# Heavy and Light Chain Contacts on the Ribonuclease P Protein Component

The target is the ribonuclease P protein component from Bdellovibrionales.

Target sequence: MNKTKQNKTEQNKLVTLNLKEDFSNLKKNGNTFRPVSWALFNYKKNIYTYSRFAWTIPSYLATAVIRNRLKRWCRTIAKEHKDLNNNDINIVFLRQKKDFYKNLNYETFSSGLKKALQNIQK

Starting antibody Fv, heavy (VH) then light (VL), each chain numbered sequentially from 1: VH: EVQLQQSGAELVKPGSSVKISCKTSGDTSTWALYNWVKQSHGKSLEWIGNIFSDGSDTRYNQKFKGKATLTVDKSSSTAYIQLNSLTSEDSAVYYCARRVVVTTKRGNRIREYWGQGTTLTVSS VL: DIVMTQSPASLSASVGDTVTITCRASEFIDIEVTWYQQKQGGSPQLLVYAADNLADAVPSRFSGSGSGTQFSLKINRLQPEDFGTYYCQHFSESGSAFGGGTKLEIK

The predicted pose of the binder on its target:
């Protein structure tokens, strides 16, 4: 076990999908799973030792403040689950009734997504 | 203990095809990535392509498209490379490598296992 | 395709020395570089993955570093068993490539 530096320290580092081609590959060749009424996962096994995350939060879903909160929550979930499996995952948020995302709390957000992320491992 | 056993050396004529096997024993991982590598005598390693252990999602070095075909028989845990239209330039040692991701208390780690290599000789 | 330029091509060093081998990627590859050791007559063996993660059972005198396009493998307190050829390899969803190799000879 090599611990001369914090290579697992990168538990705080998040690798996100940052290339247009990676998004295209995921959309064309990936699987889709809808774990909750307000979000779906578009995902595909990758060749790395960790998962890479992105999120699609359309501007019509909520105000910029609420969308930024969702992004922060996504980063938290991604950091906690990046080592669970090795998938590229785009979390796509879906249209809901007015104020749904405004009233969404972290507990409901996280419990809905954590179980789904664990099931992708299978 | 995980072991990769490749099929034996091949001596073939130009223009023919060959299929090299790579059988995995001792690994029960549900997912793995097979890489195929060429090494001409005295030369560096050259990546041919890879394939997931379920037979899906192949990737090829552009140089080997049309030359190499990767397949997997999941039931026997055996990966294959078929090389077509052989020439003397295809003479080399061919390796398979199986990469798995293992979950540990400190996160995911890679383990990678290599076959012993298969010597291919193409001679007229 | 991404090209990995490895240097030096050969290196002579004494037991106890510290040596460094470098690889440069032709474009950004973040951290997905793997280092291998191949002893004469043998298959390659994994040393380092994801730039700086030491593989199981690899001595701690080996270390990897780098990100983006520049990567290094360092061997401290060189031992006789470290003689051989070293390769870097990148991995990406579009494919992979090896560096040209570095033959490490012991003086």
């Amino acid at each position: 076990m090599n611990k001369t530096k914090q290579n697992k320290t990168e538990q705080n580092k998040l690798v996100t999908l940052n290339l247009k081609e990676d998004f295209s590959n995921l959309k064309k060749n990936g699987n889709t799973f809808r774990p909750v009424s307000w979000a779906l996962f578009n995902y595909k096994k990758n060749i790395y030792t960790y998962s890479r995350f992105a999120w699609t939060i359309p501007s019509y879903l909520a105000t910029a403040v609420i969308r930024n909160r969702l992004k922060r929550w996504c980063r938290t979930i991604a950091k906690e689950h990046k080592d669970l499996n090795n998938n590229d995952i785009n979390i796509v948020f879906l249209r809901q009734k007015k104020d749904f995302y405004k009233n969404l709390n972290y507990e409901t957000f996280s419990s809905g997504l954590k179980k789904a992320l664990q099931n992708i491992q299978k | 203990e995980v072991q990769l056993q490749q099929s034996g050396a091949e001596l073939v004529k130009p223009g023919s095809s060959v299929k090299i096997s790579c059988k995995t024993s001792g690994d029960t991982s549900t997912w793995a990535l097979y890489n195929w590598v060429k090494q001409s005598h005295g030369k560096s390693l050259e990546w041919i392509g890879n394939i997931f252990s379920d037979g899906s999602d192949t990737r090829y070095n552009q140089k080997f498209k049309g030359k190499a075909t990767l397949t997997v028989d999941k039931s026997s845990s055996t990966a294959y490379i078929q090389l077509n239209s052989l020439t003397s330039e295809d003479s080399a040692v061919y390796y398979c490598a199986r990469r798995v991701v293992v979950t540990t208390k400190r996160g995911n780690r890679i383990r990678e296992y290599w076959g012993q290599g298969t010597t291919l000789t193409v001679s007229s | 395709d991404i090209v990995m330029t490895q240097s030096p091509a050969s290196l002579s060093a004494s037991v106890g020395d510290t040596v460094t081998i470098t690889c440069r990627a032709s474009e950004f590859i973040d951290i997905e570089v793997t280092w291998y050791q191949q002893k004469q007559g043998g298959s390659p063996q994994l040393l380092v993955y994801a730039a700086d993660n030491l593989a199981d059972a690899v001595p701690s005198r080996f270390s990897g570093s780098g990100s983006g396009t520049q990567f290094s493998l360092k061997i401290n307190r060189l031992q006789p068993e470290d003689f051989g050829t070293y390769y870097c390899q990148h991995f990406s969803e579009s494919g992979s490539a090896f560096g040209g190799g570095t033959k490490l000879e012991i003086k």

Every structure and binding outcome described here was computed by a prediction model, and none was measured.

## Light CDR-L3 and heavy CDR-H1

The first mutation was light F91N, in CDR-L3, the third binding loop of the light chain. The parent, here the starting design, had no reliably placed interface, so F91's contacts were unknown. The mutant was predicted to bind about as tightly as the parent, which was kept. In its model, N91 only grazed target I47 and Y48. Asparagine gave up an aromatic ring for a small polar group, yet the contacts don't show why this made no difference.

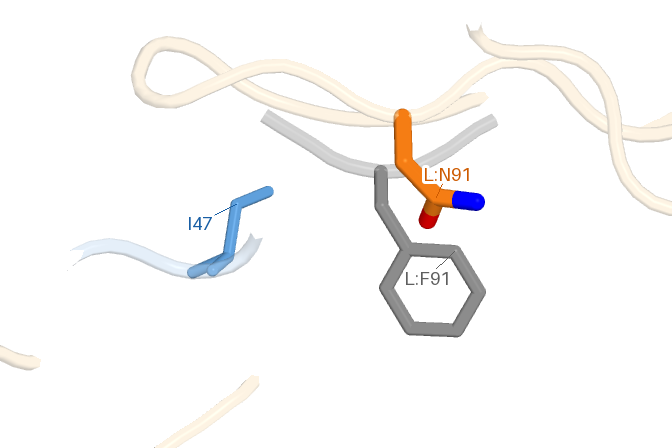
Light F91N beside target I47, with the old side chain in gray, the new one in orange and the target in blue. Here and below, any dashes link polar atoms that lie close in one sampled model; the text goes by what most predictions agree on, which may be fewer bonds.

Next came heavy L33D/R59H, in CDR-H1 and CDR-H2. Neither residue could be given contacts in the parent. The mutant was predicted to bind more weakly, and the parent stayed. The new pose was no more reliable, so the structure can't explain the loss. One possibility is that D33 put a charge where an oily side chain had suited the surroundings, but the two mutations were not separated.

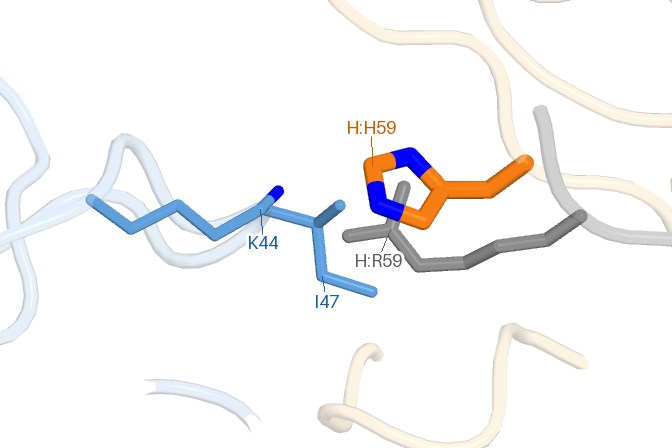
Heavy R59H, shown with target K44 and I47.

Heavy W31F, also in CDR-H1, exchanged one aromatic residue for a smaller one. W31 had no dependable contacts to compare. The result was a large predicted gain, and this mutant became the parent. F31 now lay against target K45 and N46. As this was a single mutation, the gain belongs to it, perhaps because the smaller ring fits this surface better.

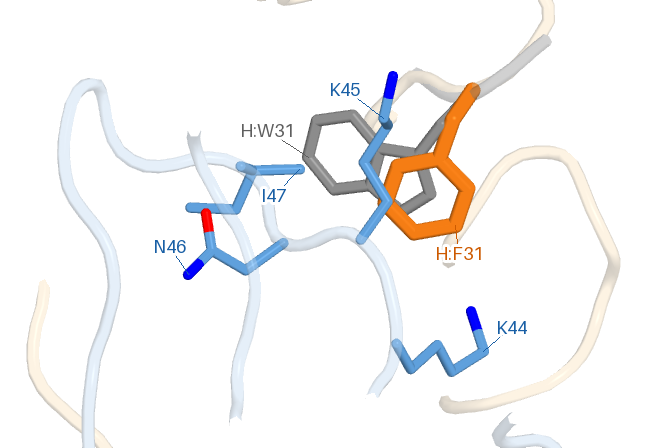
Heavy W31F near target K44, K45, N46 and I47, with the old binder laid onto the new pose.

## Light CDR-L1 and heavy CDR-H3 around Y48 and T49

Light E32G/F91I/S94V changed CDR-L1 once and CDR-L3 twice. In the parent, E32 rested on target Y48 and hydrogen-bonded to target Y50, while F91 and S94 had no lasting contacts. A predicted loss followed, and the parent was kept. G32 and I91 touched nothing consistently, V94 brushed target L19, and neighboring light I31 moved against Y48. Glycine has no side chain to replace E32's hydrogen bond, which may have contributed to the loss.

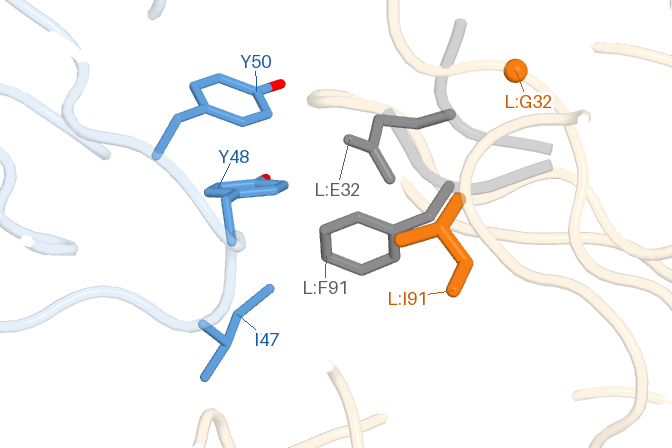
Light E32G and F91I, with target I47, Y48 and Y50.

Heavy N108K/light D30S paired CDR-H3 with CDR-L1. The side chain of N108 had packed against target T49 and hydrogen-bonded to its backbone; D30 had no stable partner. The mutant was predicted to bind more weakly than the parent, which remained in place. K108 still met T49 and reached target N85, but the hydrogen bond was gone. S30 grazed target V15, heavy V101 moved from target N86 to T49, and light E93 no longer sat near the like-charged target D22. The missing hydrogen bond is a plausible cost, though D30S may share the blame.

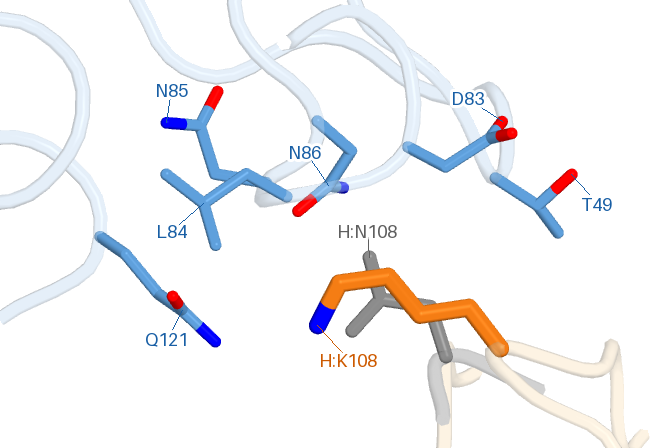
Heavy N108K among target T49, D83, L84, N85, N86 and Q121.

Heavy V101F/light E32Y/light E93A altered three residues with partners. V101 packed against target I47 and N86, and E32 held its contacts with Y48 and Y50. E93 covered target L19 and formed a salt bridge with target R52, despite lying near the like-charged D22. The prediction was a large loss, so the parent did not change. The mutant's contacts could not be placed reliably. Removing the negative charges of E32 and E93 may have hurt, as may the bulk of F101; the trial can't divide the effect.

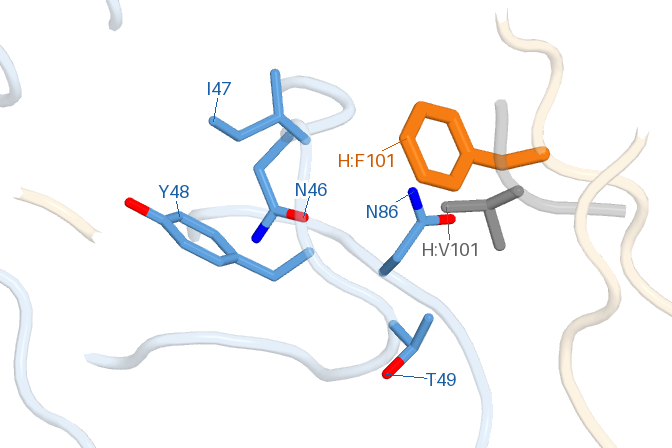
Heavy V101F, with target N46, I47, Y48, T49 and N86.

Heavy F31I/N108K/I110V touched CDR-H1 and CDR-H3. F31 lay on target K45 and N46, N108 held the backbone of T49, and I110 also packed against T49. This mutant was predicted to bind far more weakly, and the parent was retained. No trustworthy contacts remained to examine. Losing both the aromatic ring and the neutral amide could explain the result, but the share of each is unknown.

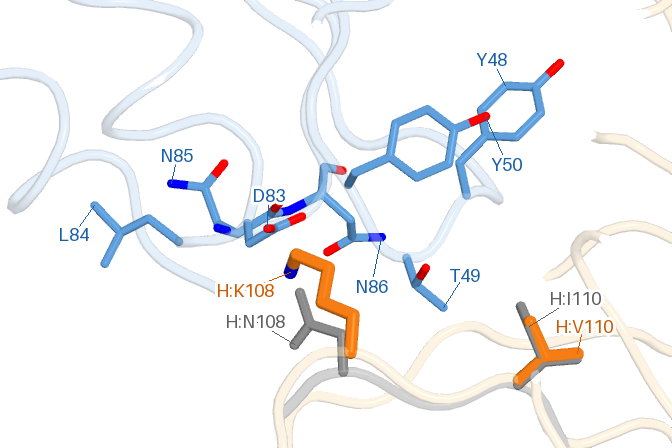
Heavy N108K and I110V near target Y48, T49, Y50, D83, L84, N85 and N86, with the variant laid onto the earlier pose.

## Heavy CDR-H2 and light CDR-L1 near the target's helices

Heavy D57S/light F28W changed two residues at the margins. D57 skimmed target N25, and F28 had no firm contact. The mutant was predicted to bind more tightly and became the parent. S57 still only skimmed N25, and W28 still lacked a partner, but the pose shifted and heavy R59 formed a salt bridge with target E21. That pairing of opposite charges may have helped; which mutation prompted it is unclear.

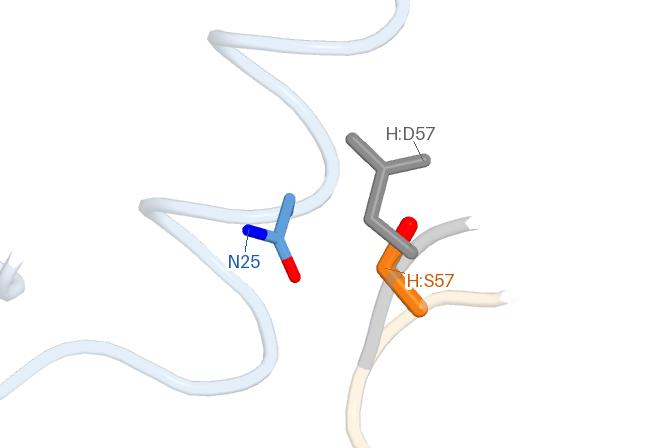
Heavy D57S, with target N25.

Light D30G/A55E removed one negative charge and added another. D30 had grazed target K13, and A55, in CDR-L2, had touched nothing stable. Predicted binding was essentially unchanged, and the parent held its place. Neither new residue found a lasting contact, and the pose shift broke the R59–E21 salt bridge. The contacts don't explain why that loss carried no visible penalty.

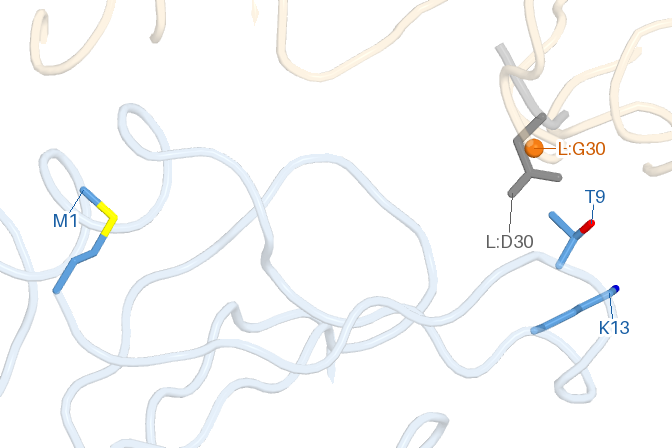
Light D30G, with target M1, T9 and K13.

## Heavy CDR-H3 and CDR-H1 against I47

Heavy V101I added a single carbon to a side chain packed against target I47 and N86. It brought a large predicted loss, and the parent was kept. I101 kept N86 but not I47. The pose moved, and F31 lost N46, heavy D54 lost its salt bridge with target K44, and R59 lost E21. With only one mutation made, the loss traces to position 101, where the larger side chain may not fit.

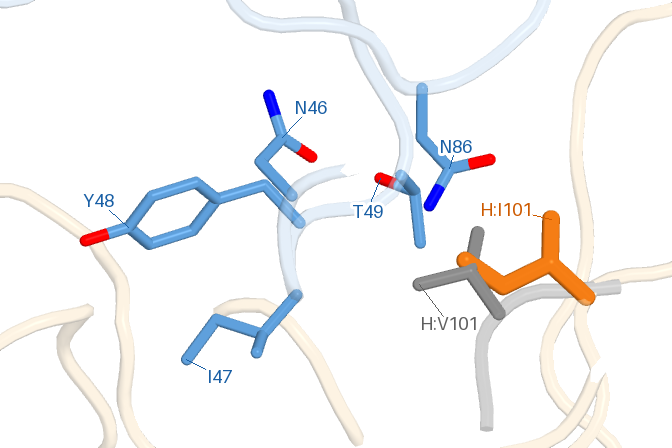
Heavy V101I, with target N46, I47, Y48, T49 and N86.

Heavy L33N/R109H replaced an oily residue resting on target I47 and a charged one just reaching T49. The mutant was predicted to bind more weakly, leaving the parent unchanged. N33 stayed against I47, H109 lost its slight contact, and R59 again lost E21, although N108 gained packing on target N85 and a hydrogen bond to its backbone. Polar N33 is probably a poorer match for oily I47, but R109H could also have contributed.

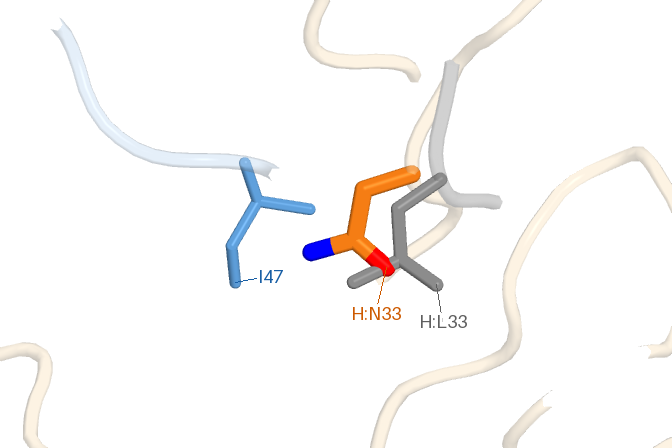
Heavy L33N, with target I47.

Heavy S53T/I110T/light S92A made three modest changes. S53 had no lasting contact, I110 packed against T49, and S92 brushed Y48. A predicted gain made this mutant the parent. T53 still had no partner, T110 now only brushed T49, and A92 touched Y48 as lightly as before, while V101 gained packing on T49. That extra packing may offset what I110 gave up, but no single mutation can be credited.

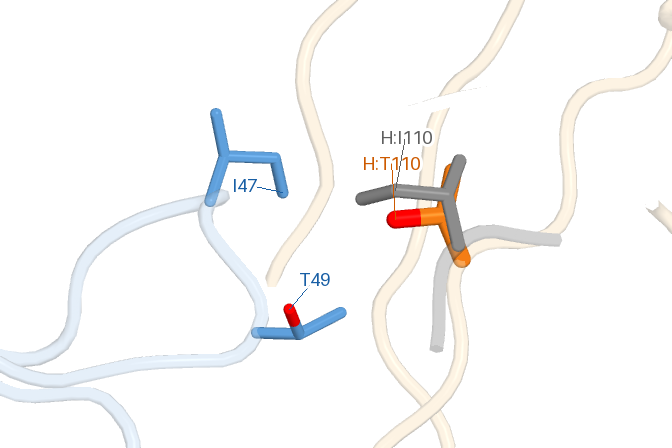
Heavy I110T, with target I47 and T49.

## Heavy CDR-H1 and CDR-H2 along K44 to I47

Heavy F31I came alone this time, at a residue now covering target K45, N46 and I47. The mutant was predicted to bind more weakly, and the parent stayed. I31 kept only K45, and light E93 lost its packing on N46. Isoleucine is oily but not aromatic, so the ring itself probably matters here.

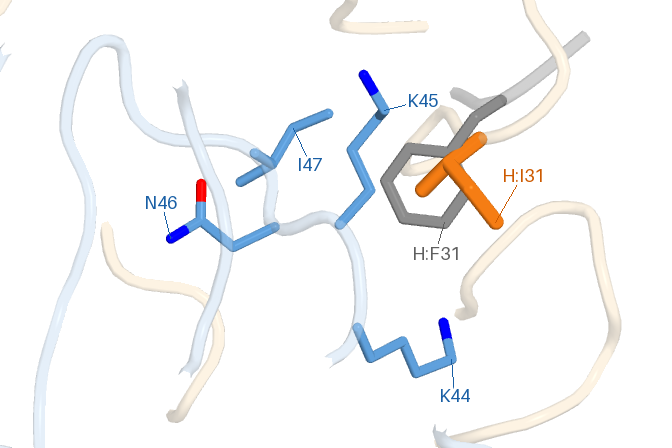
Heavy F31I, with target K44, K45, N46 and I47.

Heavy L33P/light D30E changed a residue resting on I47 and one packed against target N12. The predicted loss was large, and the parent was retained. The mutant's contacts were unreliable. P33 offers less oily surface than leucine, a possible cause, while E30 keeps the charge on a longer side chain; their effects remain mixed.

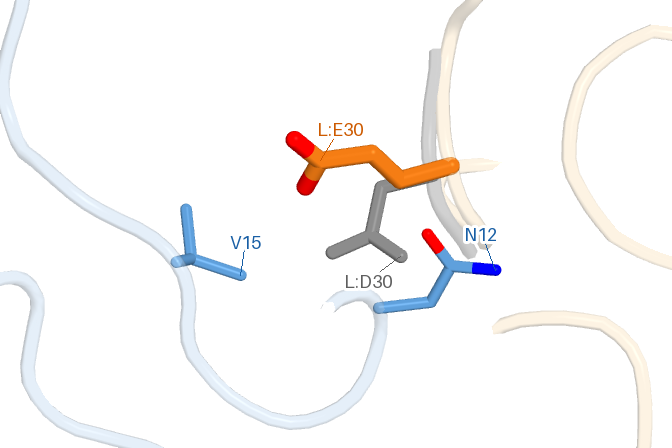
Light D30E near target N12 and V15, with the variant laid onto the earlier pose.

Heavy L33F/S56N enlarged two side chains. L33 sat on I47; S56 packed against target N29, hydrogen-bonded to it through its own backbone, and also hydrogen-bonded to K44. The mutant was predicted to bind far more weakly, so the parent continued. F33 still covered I47, but N56 kept none of the serine's contacts. Light Y49 gained T49, and light F91 lost Y48. Greater bulk at position 56 may have cost those contacts, though L33F could have played a part.

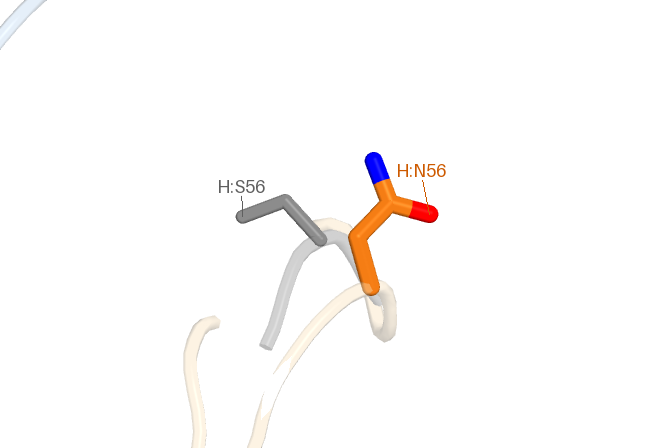
Heavy S56N, with the old binder laid onto the new pose and no target residue close enough to be drawn.

## Both chains around I47 to Y50

Heavy N108D/light I31R/light F91M altered the N108 bond to T49, a residue grazing Y50, and an aromatic ring resting on I47 and Y48. Another large predicted loss left the parent in place. No contact could be placed with confidence. D108 brought a negative charge where a neutral side chain had bonded, which may have hurt, but the other two mutations could matter as much.

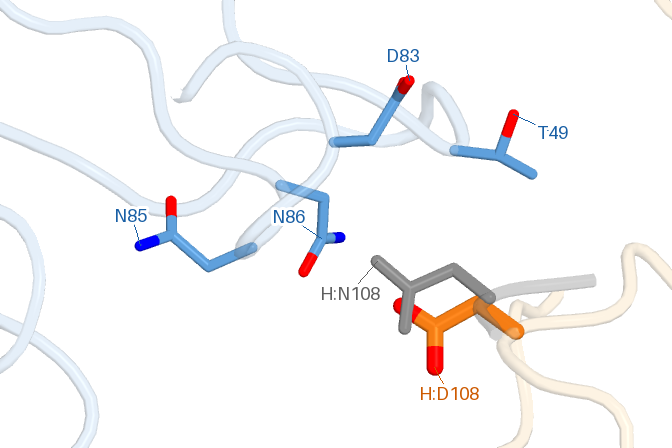
Heavy N108D near target T49, D83, N85 and N86, with the variant laid onto the earlier pose.

Heavy F31K/D54E/R109I changed the ring over K45, N46 and I47, the salt-bridge partner of K44, and a residue just reaching T49. The mutant was predicted to bind far more weakly, and the parent was kept. Its interface was not reliably modelled. K31 would place a positive charge near K44 and K45, so repulsion is a likely contributor, though not a proven one.

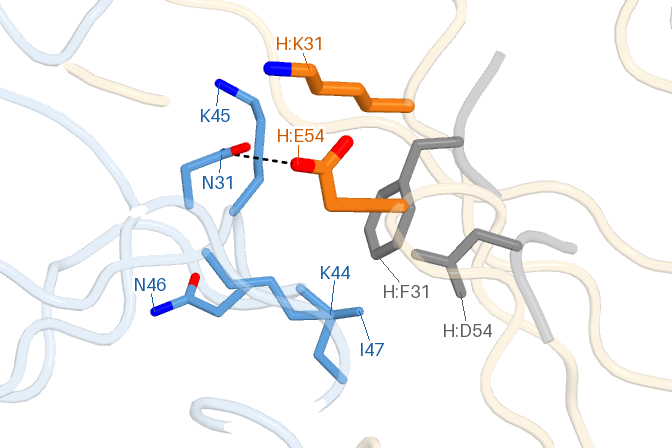
Heavy F31K and D54E, with target N31, K44, K45, N46 and I47.

## What this target wants from a binder

The best design carries heavy W31F/S53T/D57S/I110T and light F28W/S92A. It was predicted to bind far more tightly than the starting antibody, with moderate confidence in its interface.

Final antibody Fv, heavy then light: VH: EVQLQQSGAELVKPGSSVKISCKTSGDTSTFALYNWVKQSHGKSLEWIGNIFTDGSSTRYNQKFKGKATLTVDKSSSTAYIQLNSLTSEDSAVYYCARRVVVTTKRGNRTREYWGQGTTLTVSS VL: DIVMTQSPASLSASVGDTVTITCRASEWIDIEVTWYQQKQGGSPQLLVYAADNLADAVPSRFSGSGSGTQFSLKINRLQPEDFGTYYCQHFAESGSAFGGGTKLEIK

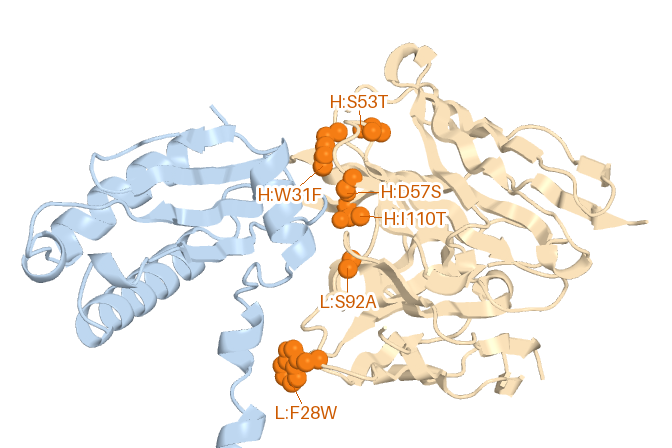
The whole final complex, with the target in pale blue, the binder in pale orange and the side chains that differ from the start as orange spheres.

The predictions favor a heavy-chain center built on F31, L33 and V101. Position 31 wants a phenylalanine-sized aromatic ring over K45, N46 and I47: tryptophan and isoleucine each did worse in direct comparisons, and lysine appeared only in a losing combination. Position 33 appears to want leucine against I47. Aspartate, asparagine, proline and phenylalanine all accompanied losses, but never alone. Position 101 wants compact valine; isoleucine alone was costly, and phenylalanine was part of another loss.

Around that center, polar groups need matching partners. Heavy N108 bonds to the backbone of T49, and lysine or aspartate there came only with losses. Heavy D54 pairs with K44, and small S56 bonds to N29 and K44; their replacements were tested only in company. Heavy R59 can pair with E21, but losing that bridge did not always weaken predicted binding.

On the light chain, E32 bonds to Y50 and E93 pairs with R52, although E93 also sits near the negative D22 and D88. F91 covers I47 and Y48, but its value is less certain: asparagine made no difference in the start, while isoleucine and methionine appeared only in losing combinations. D30 and W28 both rest on N12, and D30 seems less critical, since glycine there, alongside A55E, changed little.

For a new binder, the predictions favor an aromatic ring over K45 to I47, oily side chains against I47, and negative groups facing K44 and R52. They advise against extra bulk at heavy 101, and more tentatively against positive charge at heavy 31 or polar groups at heavy 33.